Client: My target is a collagenase-like protease from a Bacteroidales bacterium, possibly just one domain: MFNRGFWDGYYLGRRLGEWSQRHSSSATKRKEFIGIATNYFSNLEVGEFVVQTGEINIGDEIIIMGPTTGVLETCITEIHNNHGKAEKAVKGEVFAVRVPDKIRRNDKLYKLVLNT

My starting binder is a nanobody: QVQLVESGGGSVQAGGSLRLSCVASGDISSIKIMGWFRQAPGKEREGVAALLVFDGRPYYADSVKGRFTVSLDNAKNTVYLQMNSLKPEDTALYYCAARDSYGGPWDNVKDYKYWGQGTQVTVSA

Folding the sequences together gives this model.
């Protein structure tokens, strides 16, 4: 049962993100600031982030933004903290996620949430 | 702290298969990558395969791609190396290794903090 969220979450995240971009003429979703990138390990395509507000959960659609990086969209399929695999990361926690393109320290992490 | 115990080595004829196992115990929650290395007599230890624990991504040396498969059973804290189509050149002492960092290439021996005692694989012509 390894990486079950990876298969389901990755697929659903891509479709939701792509679908949202196509249908969003009045911003049905908004960005919620979560935290910042603290590291990027290019050999393994791993980004580390610290949660500064709110929380991040498996299945969340995320946006990483920075002046050099631009905009990267992806989905959280696995969360790994100092204690191993986790279902979420909360304020003050550092977590890792697959990031297929280079990001930079202090790039901003947002999650996409529904407008109220 | 972290203990790694390999098993499954042995002697096999060229073209055969073996499955190595590595059981991890102790303070394993910090482990980021599990790897397999090998060392033939008179040669330096080299990376064979590795697995990124949190998403299961595998990495392979070019010499074993398509023949070897690394996998992880989280319930048993066991990493496996399925070795198919074995060649005499695969003869070596095989080590399980683990590291608690993402920095550096997957096959850099110096980045691995924990090592098993090794299990011998011998492939006869």
């Amino acid at each position: 049962m390894f990486n079950r969220g990876f298969w389901d979450g990755y697929y659903l995240g891509r479709r939701l993100g792509e679908w949202s971009q196509r249908h969003s003429s009045s911003a049905t979703k908004r960005k919620e600031f979560i935290g910042i990138a603290t590291n990027y390990f290019s050999n393994l395509e791993v980004g580390e982030f610290v949660v500064q507000t709110g929380e991040i959960n498996i299945g969340d659609e995320i946006i990483i933004m920075g002046p050099t990086t631009g905009v990267l969209e992806t989905c959280i399929t696995e969360i790994h903290n100092n204690h191993g695999k986790a279902e979420k990361a909360v304020k003050g926690e550092v977590f890792a996620v697959r990031v297929p393109d280079k990001i930079r320290r202090n790039d901003k992490l947002y999650k996409l949430v529904l407008n109220t | 702290q972290v203990q790694l115990v390999e098993s499954g080595g042995g002697s096999v004829q060229a073209g055969g298969s073996l499955r190595l196992s590595c059981v991890a115990s102790g303070d394993i929650s910090s482990i980021k990558i599990m790897g397999w290395f090998r060392q033939a007599p008179g040669k330096e230890r080299e990376g064979v395969a590795a697995l990124l624990v949190f998403d299961g991504r595998p990495y392979y040396a070019d010499s074993v791609k398509g023949r070897f498969t690394v996998s992880l059973d989280n319930a048993k804290n066991t990493v496996y190396l399925q070795m198919n189509s074995l060649k005499p050149e695969d003869t070596a002492l095989y080590y399980c290794a683990a590291r608690d960092s993402y920095g550096g290439p997957w096959d850099n021996v110096k980045d691995y903090k924990y090592w098993g005692q090794g299990t011998q694989v011998t492939v006869s012509a």

Where do they meet?

Consultant: Binder F54 in CDR2 and Y102 in CDR3 cover a largely hydrophobic patch including target F41, L44, V46, A96 and V97, bordered by E78, H80 and R98. Numbering is sequential along each chain, not an antibody scheme. All structures and binding changes here are computed, not measured.

Client: In the first trial, does R57→K make the binder less sticky?

Consultant: No, it is predicted to be stickier, and becomes the running best. This CDR2 position loses a salt bridge to target E45 and a hydrogen bond to the L44 backbone, while staying against R98. Binder D55 gains a salt bridge to R98, which may outweigh those losses.

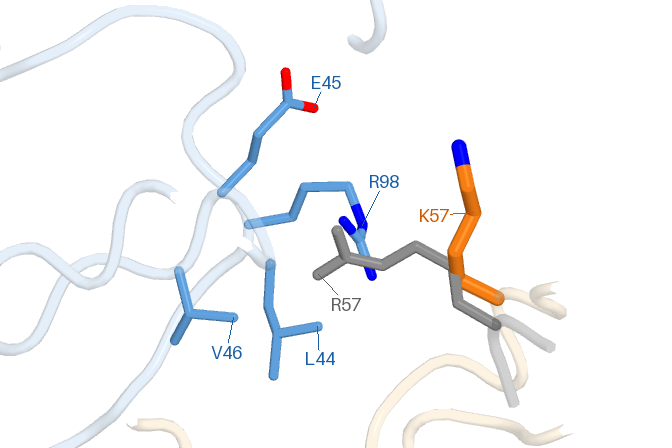
R57→K near target L44, E45 and R98, with the old side chain gray, the new one orange and target residues blue. Each close-up shows one of several predicted models, with close polar atoms joined by dashes; some don't hold up in repeat predictions, and the text doesn't count them.

Client: Do I31→M, K57→R and Y102→S together strengthen or weaken binding?

Consultant: They are predicted to weaken it greatly, leaving no reliable pose. Serine cannot replace the ring covering target F41, L44, V46 and A96, a plausible cause, though the mutations aren't separated.

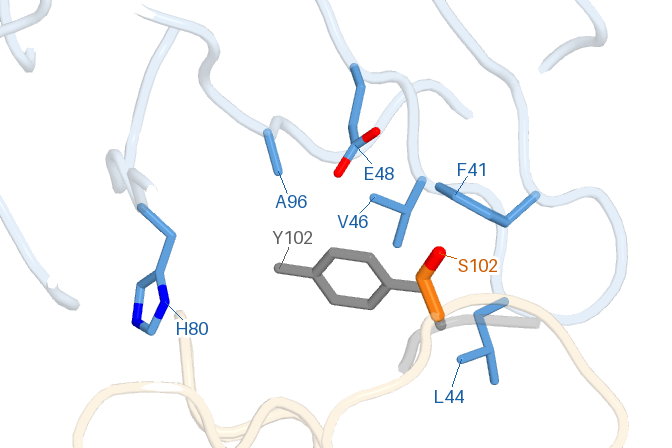
Y102→S, overlaid on the earlier pose, near target F41, L44, V46 and A96.

Client: Is binding enhanced by Y102→F?

Consultant: No, predicted binding is greatly diminished, and the binder's placement becomes uncertain. Phenylalanine keeps the ring and drops only the hydroxyl, so the old packing contacts don't explain this.

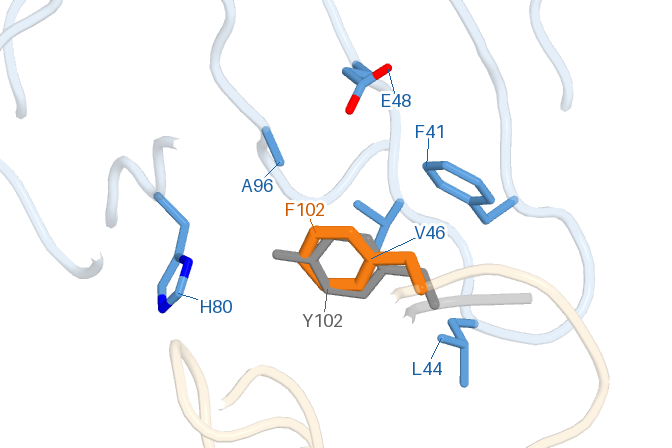
Y102→F near target F41, L44, V46 and A96.

Client: Should I expect G104→Y to boost binding?

Consultant: No, expect a steep decline, with no dependable pose. This CDR3 glycine only grazes target N43 and L44; a bulky ring may crowd them or distort the loop.

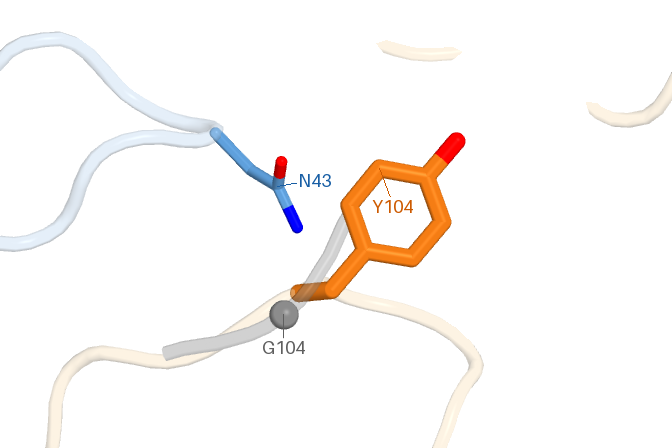
G104→Y beside target N43.

Client: With I33→F and Y102→G, does the binder become less sticky?

Consultant: Yes, far less in the prediction, which finds no convincing placement. Glycine removes the ring from the hydrophobic patch, while phenylalanine enlarges a CDR1 residue resting on target L44. Either could hurt.

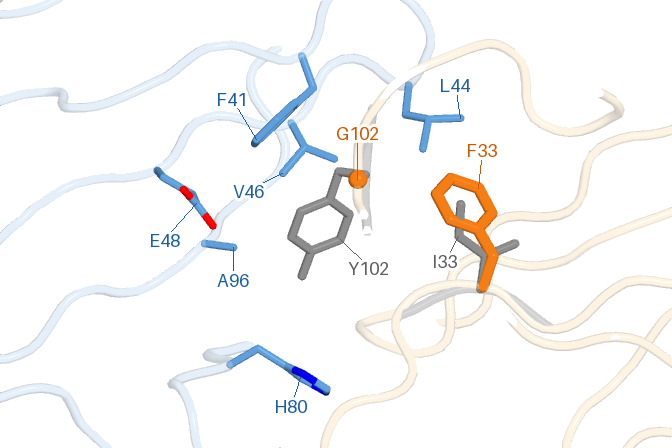
I33→F and Y102→G, overlaid on the earlier pose, near target F41, L44 and V46.

Client: Does Y59→L strengthen or weaken binding?

Consultant: It is predicted to weaken it sharply, leaving the pose unresolved. In CDR2, Y59 lies against target L44 and hydrogen-bonds to its backbone. Leucine offers neither the flat ring nor the hydroxyl, which may explain the drop.

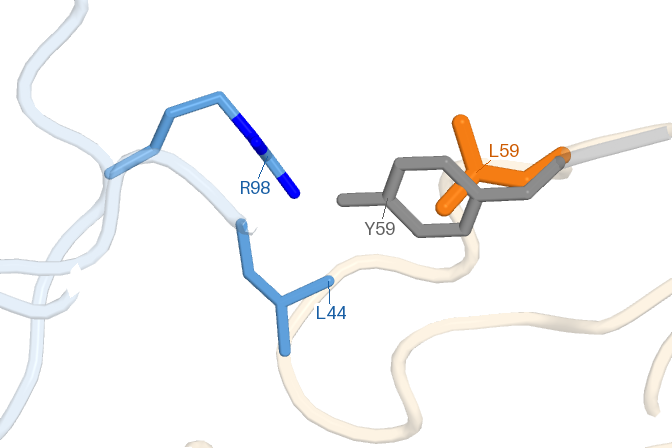
Y59→L, overlaid on the earlier pose, near target L44 and R98.

Client: Is binding enhanced by combining L52→V, Y102→F and G103→D?

Consultant: Yes, predicted binding is enhanced, and all three carry forward. Binder F102 keeps tyrosine's packing partners, D103 presses on target F41 where glycine hardly reached, and V52 lightly contacts target L44 and R98. Since Y102→F alone fares badly, its effect apparently depends on one or both companions.

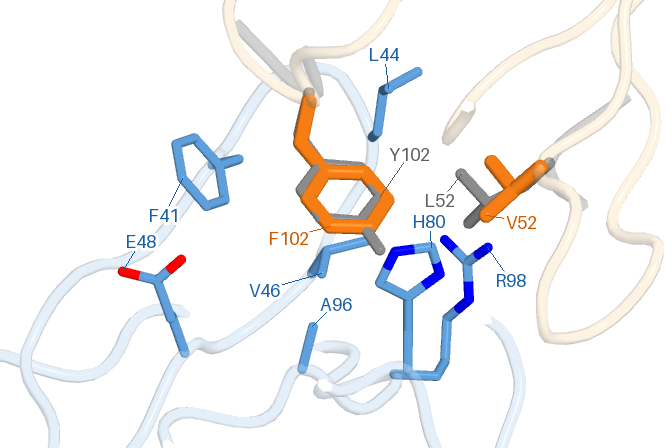
Y102→F and L52→V near target F41, L44, V46 and R98.

Client: Should I expect a boost from I33→V with G56→S?

Consultant: Yes, a boost is predicted, making this the running best. The smaller V33 eases away from target L44, while binder position 56 makes no steady contact before or after. The contacts don't explain the gain.

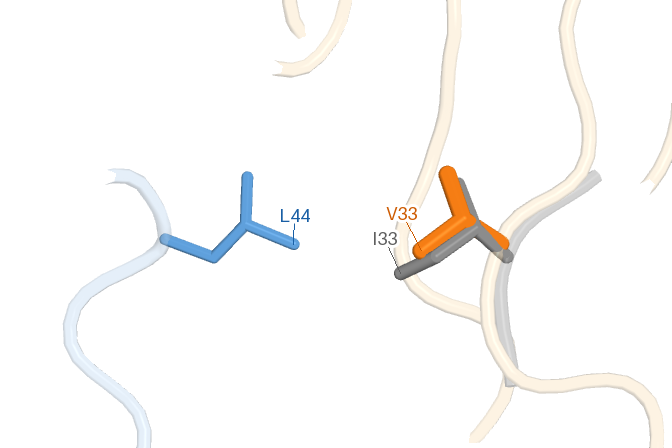
I33→V beside target L44.

Client: Do K32→N and Y59→S make the binder less sticky?

Consultant: Yes, it is predicted to be much less sticky, with no trustworthy pose. In the running best, K32 rests on target H80, and Y59 hydrogen-bonds to target R98 and the L44 backbone. Losing tyrosine is a likely cause, given Y59→L, but K32→N may contribute.

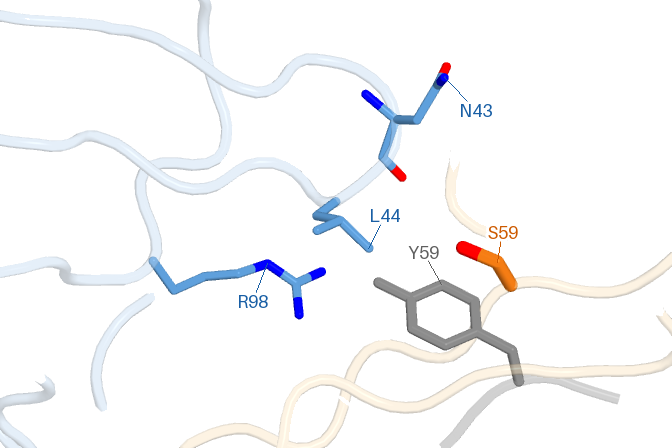
Y59→S near target N43, L44 and R98.

Client: Does I31→M alone strengthen or weaken binding?

Consultant: Neither; predicted binding stays about the same, so I31 remains. Both side chains merely brush target H80 from CDR1, suggesting little rides on this contact.

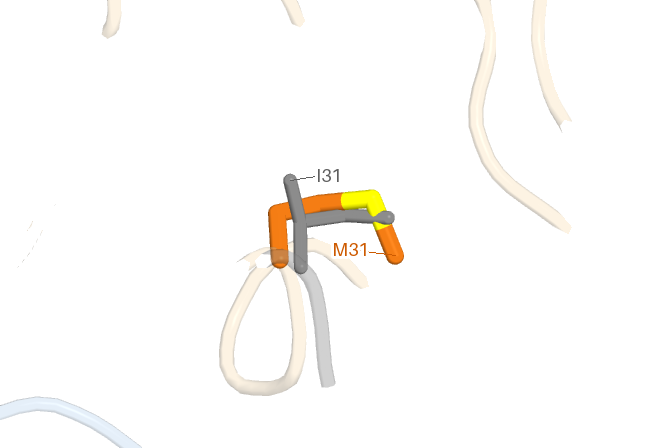
I31→M, with no target residue close enough to draw.

Client: Is binding enhanced by F54→T?

Consultant: No, modelled binding is greatly diminished, and no clear pose emerges. F54 spans target V46, E78, I79, H80 and V97, a surface that small, polar threonine probably cannot cover.

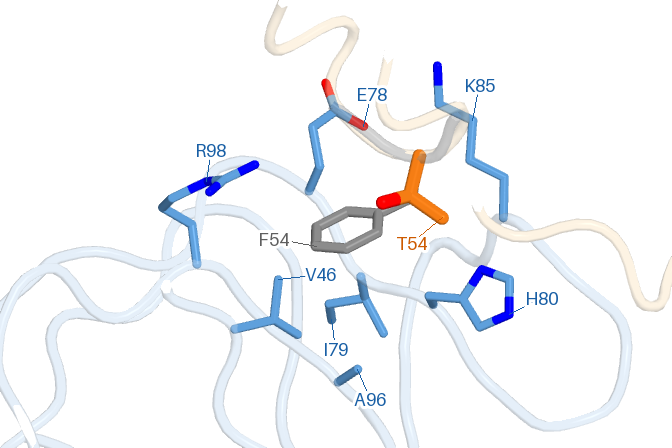
F54→T, overlaid on the earlier pose, near target V46, E78, I79 and H80.

Client: Should I expect D55→G to boost binding?

Consultant: No, expect a large decline. Glycine gives up the salt bridge to target R98 and most of the contact with E78. Binder K57 also ends up near the like-charged R98, so charge balance probably suffers.

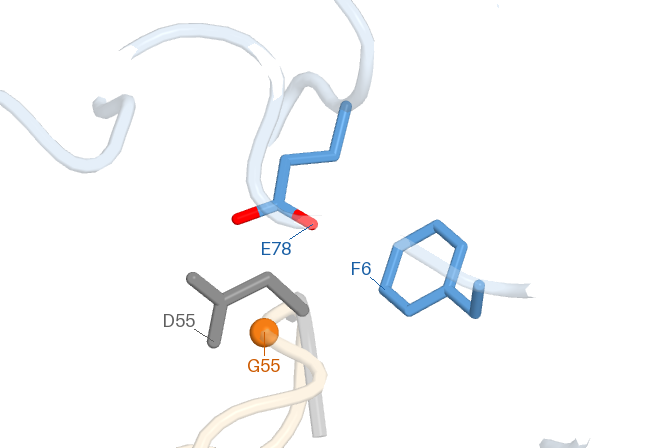
D55→G, with the old binder overlaid on the new pose, near target F6 and E78.

Client: With W106→M, does the binder become less sticky?

Consultant: Yes, far less by prediction, and its placement is uncertain. W106 only skims target L44, too little to explain this; its ring may instead support the shape of CDR3.

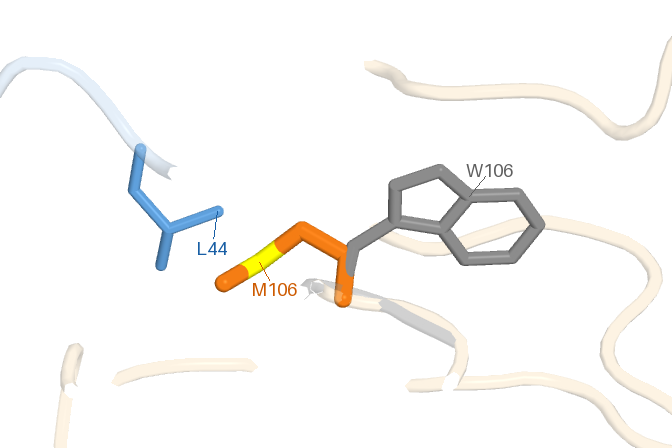
W106→M, overlaid on the earlier pose, near target L44.

Client: Do S29→D and P105→V strengthen or weaken binding?

Consultant: They are predicted to weaken it. Binder position 29 keeps a faint contact with target H83 but loses those with H80 and G84. V105 meets target N43 as proline does, though it may loosen CDR3. Neither mutation can be singled out.

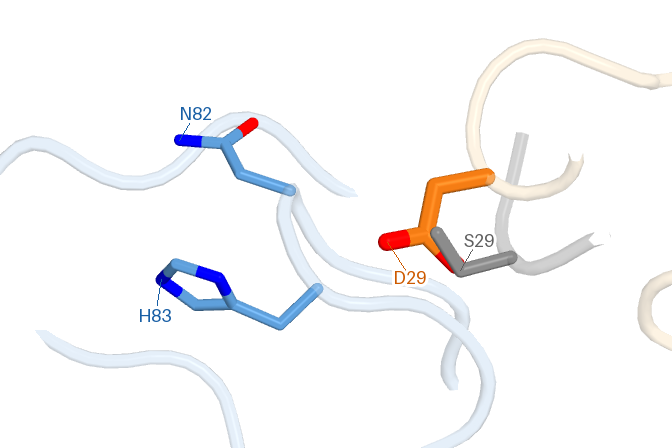
S29→D near target N82 and H83.

Client: Is binding enhanced by K32→T?

Consultant: Yes, computed binding is enhanced, and this becomes the running best. Threonine makes lighter contact with target H80 than lysine does, so added packing isn't the reason. Shedding a long, positive side chain from CDR1 may help.

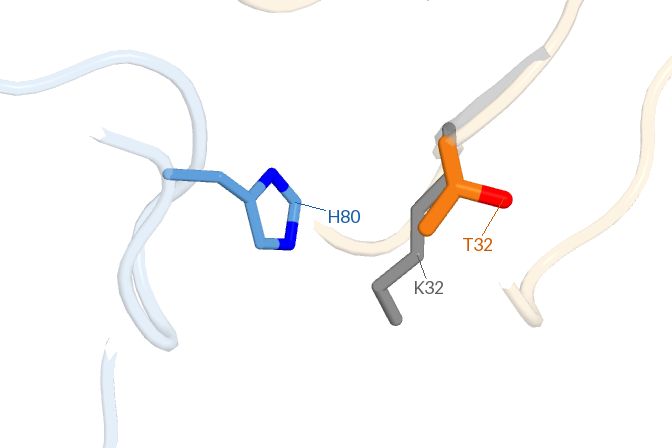
K32→T beside target H80.

Client: Should I expect a boost from T32→M, F54→Y and Y59→H?

Consultant: No, expect a severe decline, without a credible pose. These mutations restore bulk near target H80, add a hydroxyl to the binder's closely packed F54, and replace the tyrosine against target L44. Any could be responsible.

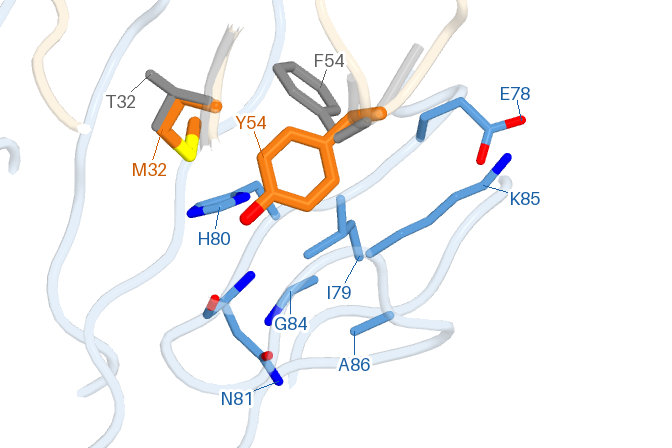
F54→Y and T32→M, overlaid on the earlier pose, near target E78, I79 and H80.

Client: Does F102→L make the binder less sticky?

Consultant: Yes, it is predicted to be far less sticky. Phenylalanine reaches target F41, L44, V46, H80 and A96, whereas leucine retains only F41. Hydrophobicity alone seems insufficient without the ring's breadth.

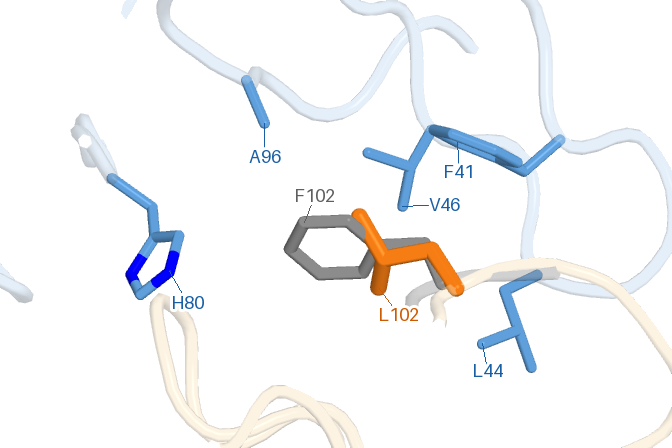
F102→L near target F41, L44, V46, H80 and A96.

Client: Which design is best overall?

Consultant: The one carrying K32→T, I33→V, L52→V, G56→S, R57→K, Y102→F and G103→D. It is predicted to bind far better than the start, with a confidently modelled interface: QVQLVESGGGSVQAGGSLRLSCVASGDISSITVMGWFRQAPGKEREGVAALVVFDSKPYYADSVKGRFTVSLDNAKNTVYLQMNSLKPEDTALYYCAARDSFDGPWDNVKDYKYWGQGTQVTVSA

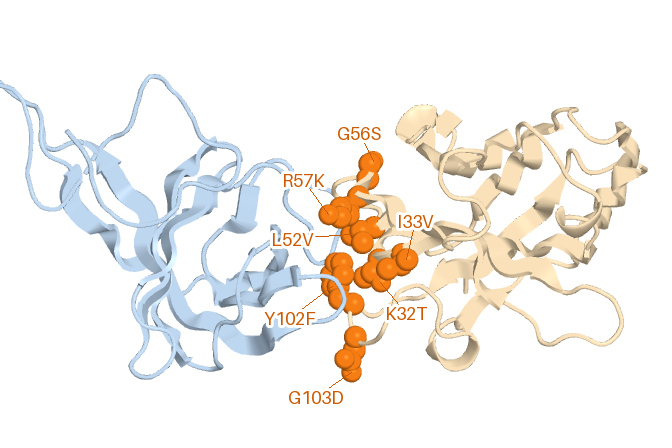
The final complex, with the target pale blue, the binder pale orange and side chains differing from the start as orange spheres.

Client: What does this target want from a binder?

Consultant: The predictions favor aromatic rings on its hydrophobic patch: binder F54 across target V46, I79, H80 and V97, binder F102 across F41, L44, V46 and A96, and binder Y59 against L44. F102 is favored in the company of V52 and D103, but not as a lone mutation.

Around that core, they favor an acidic binder D55 paired with target R98, lysine over arginine at binder position 57, and threonine over lysine at 32. Binder S29 and P105 supply edge contacts, the first with target H83 and G84, the second with N43.

They argue against removing the rings at binder positions 54, 59 and 102, or the charge at 55. They also disfavor tyrosine for binder G104 and methionine for W106, even though both original residues make little direct contact.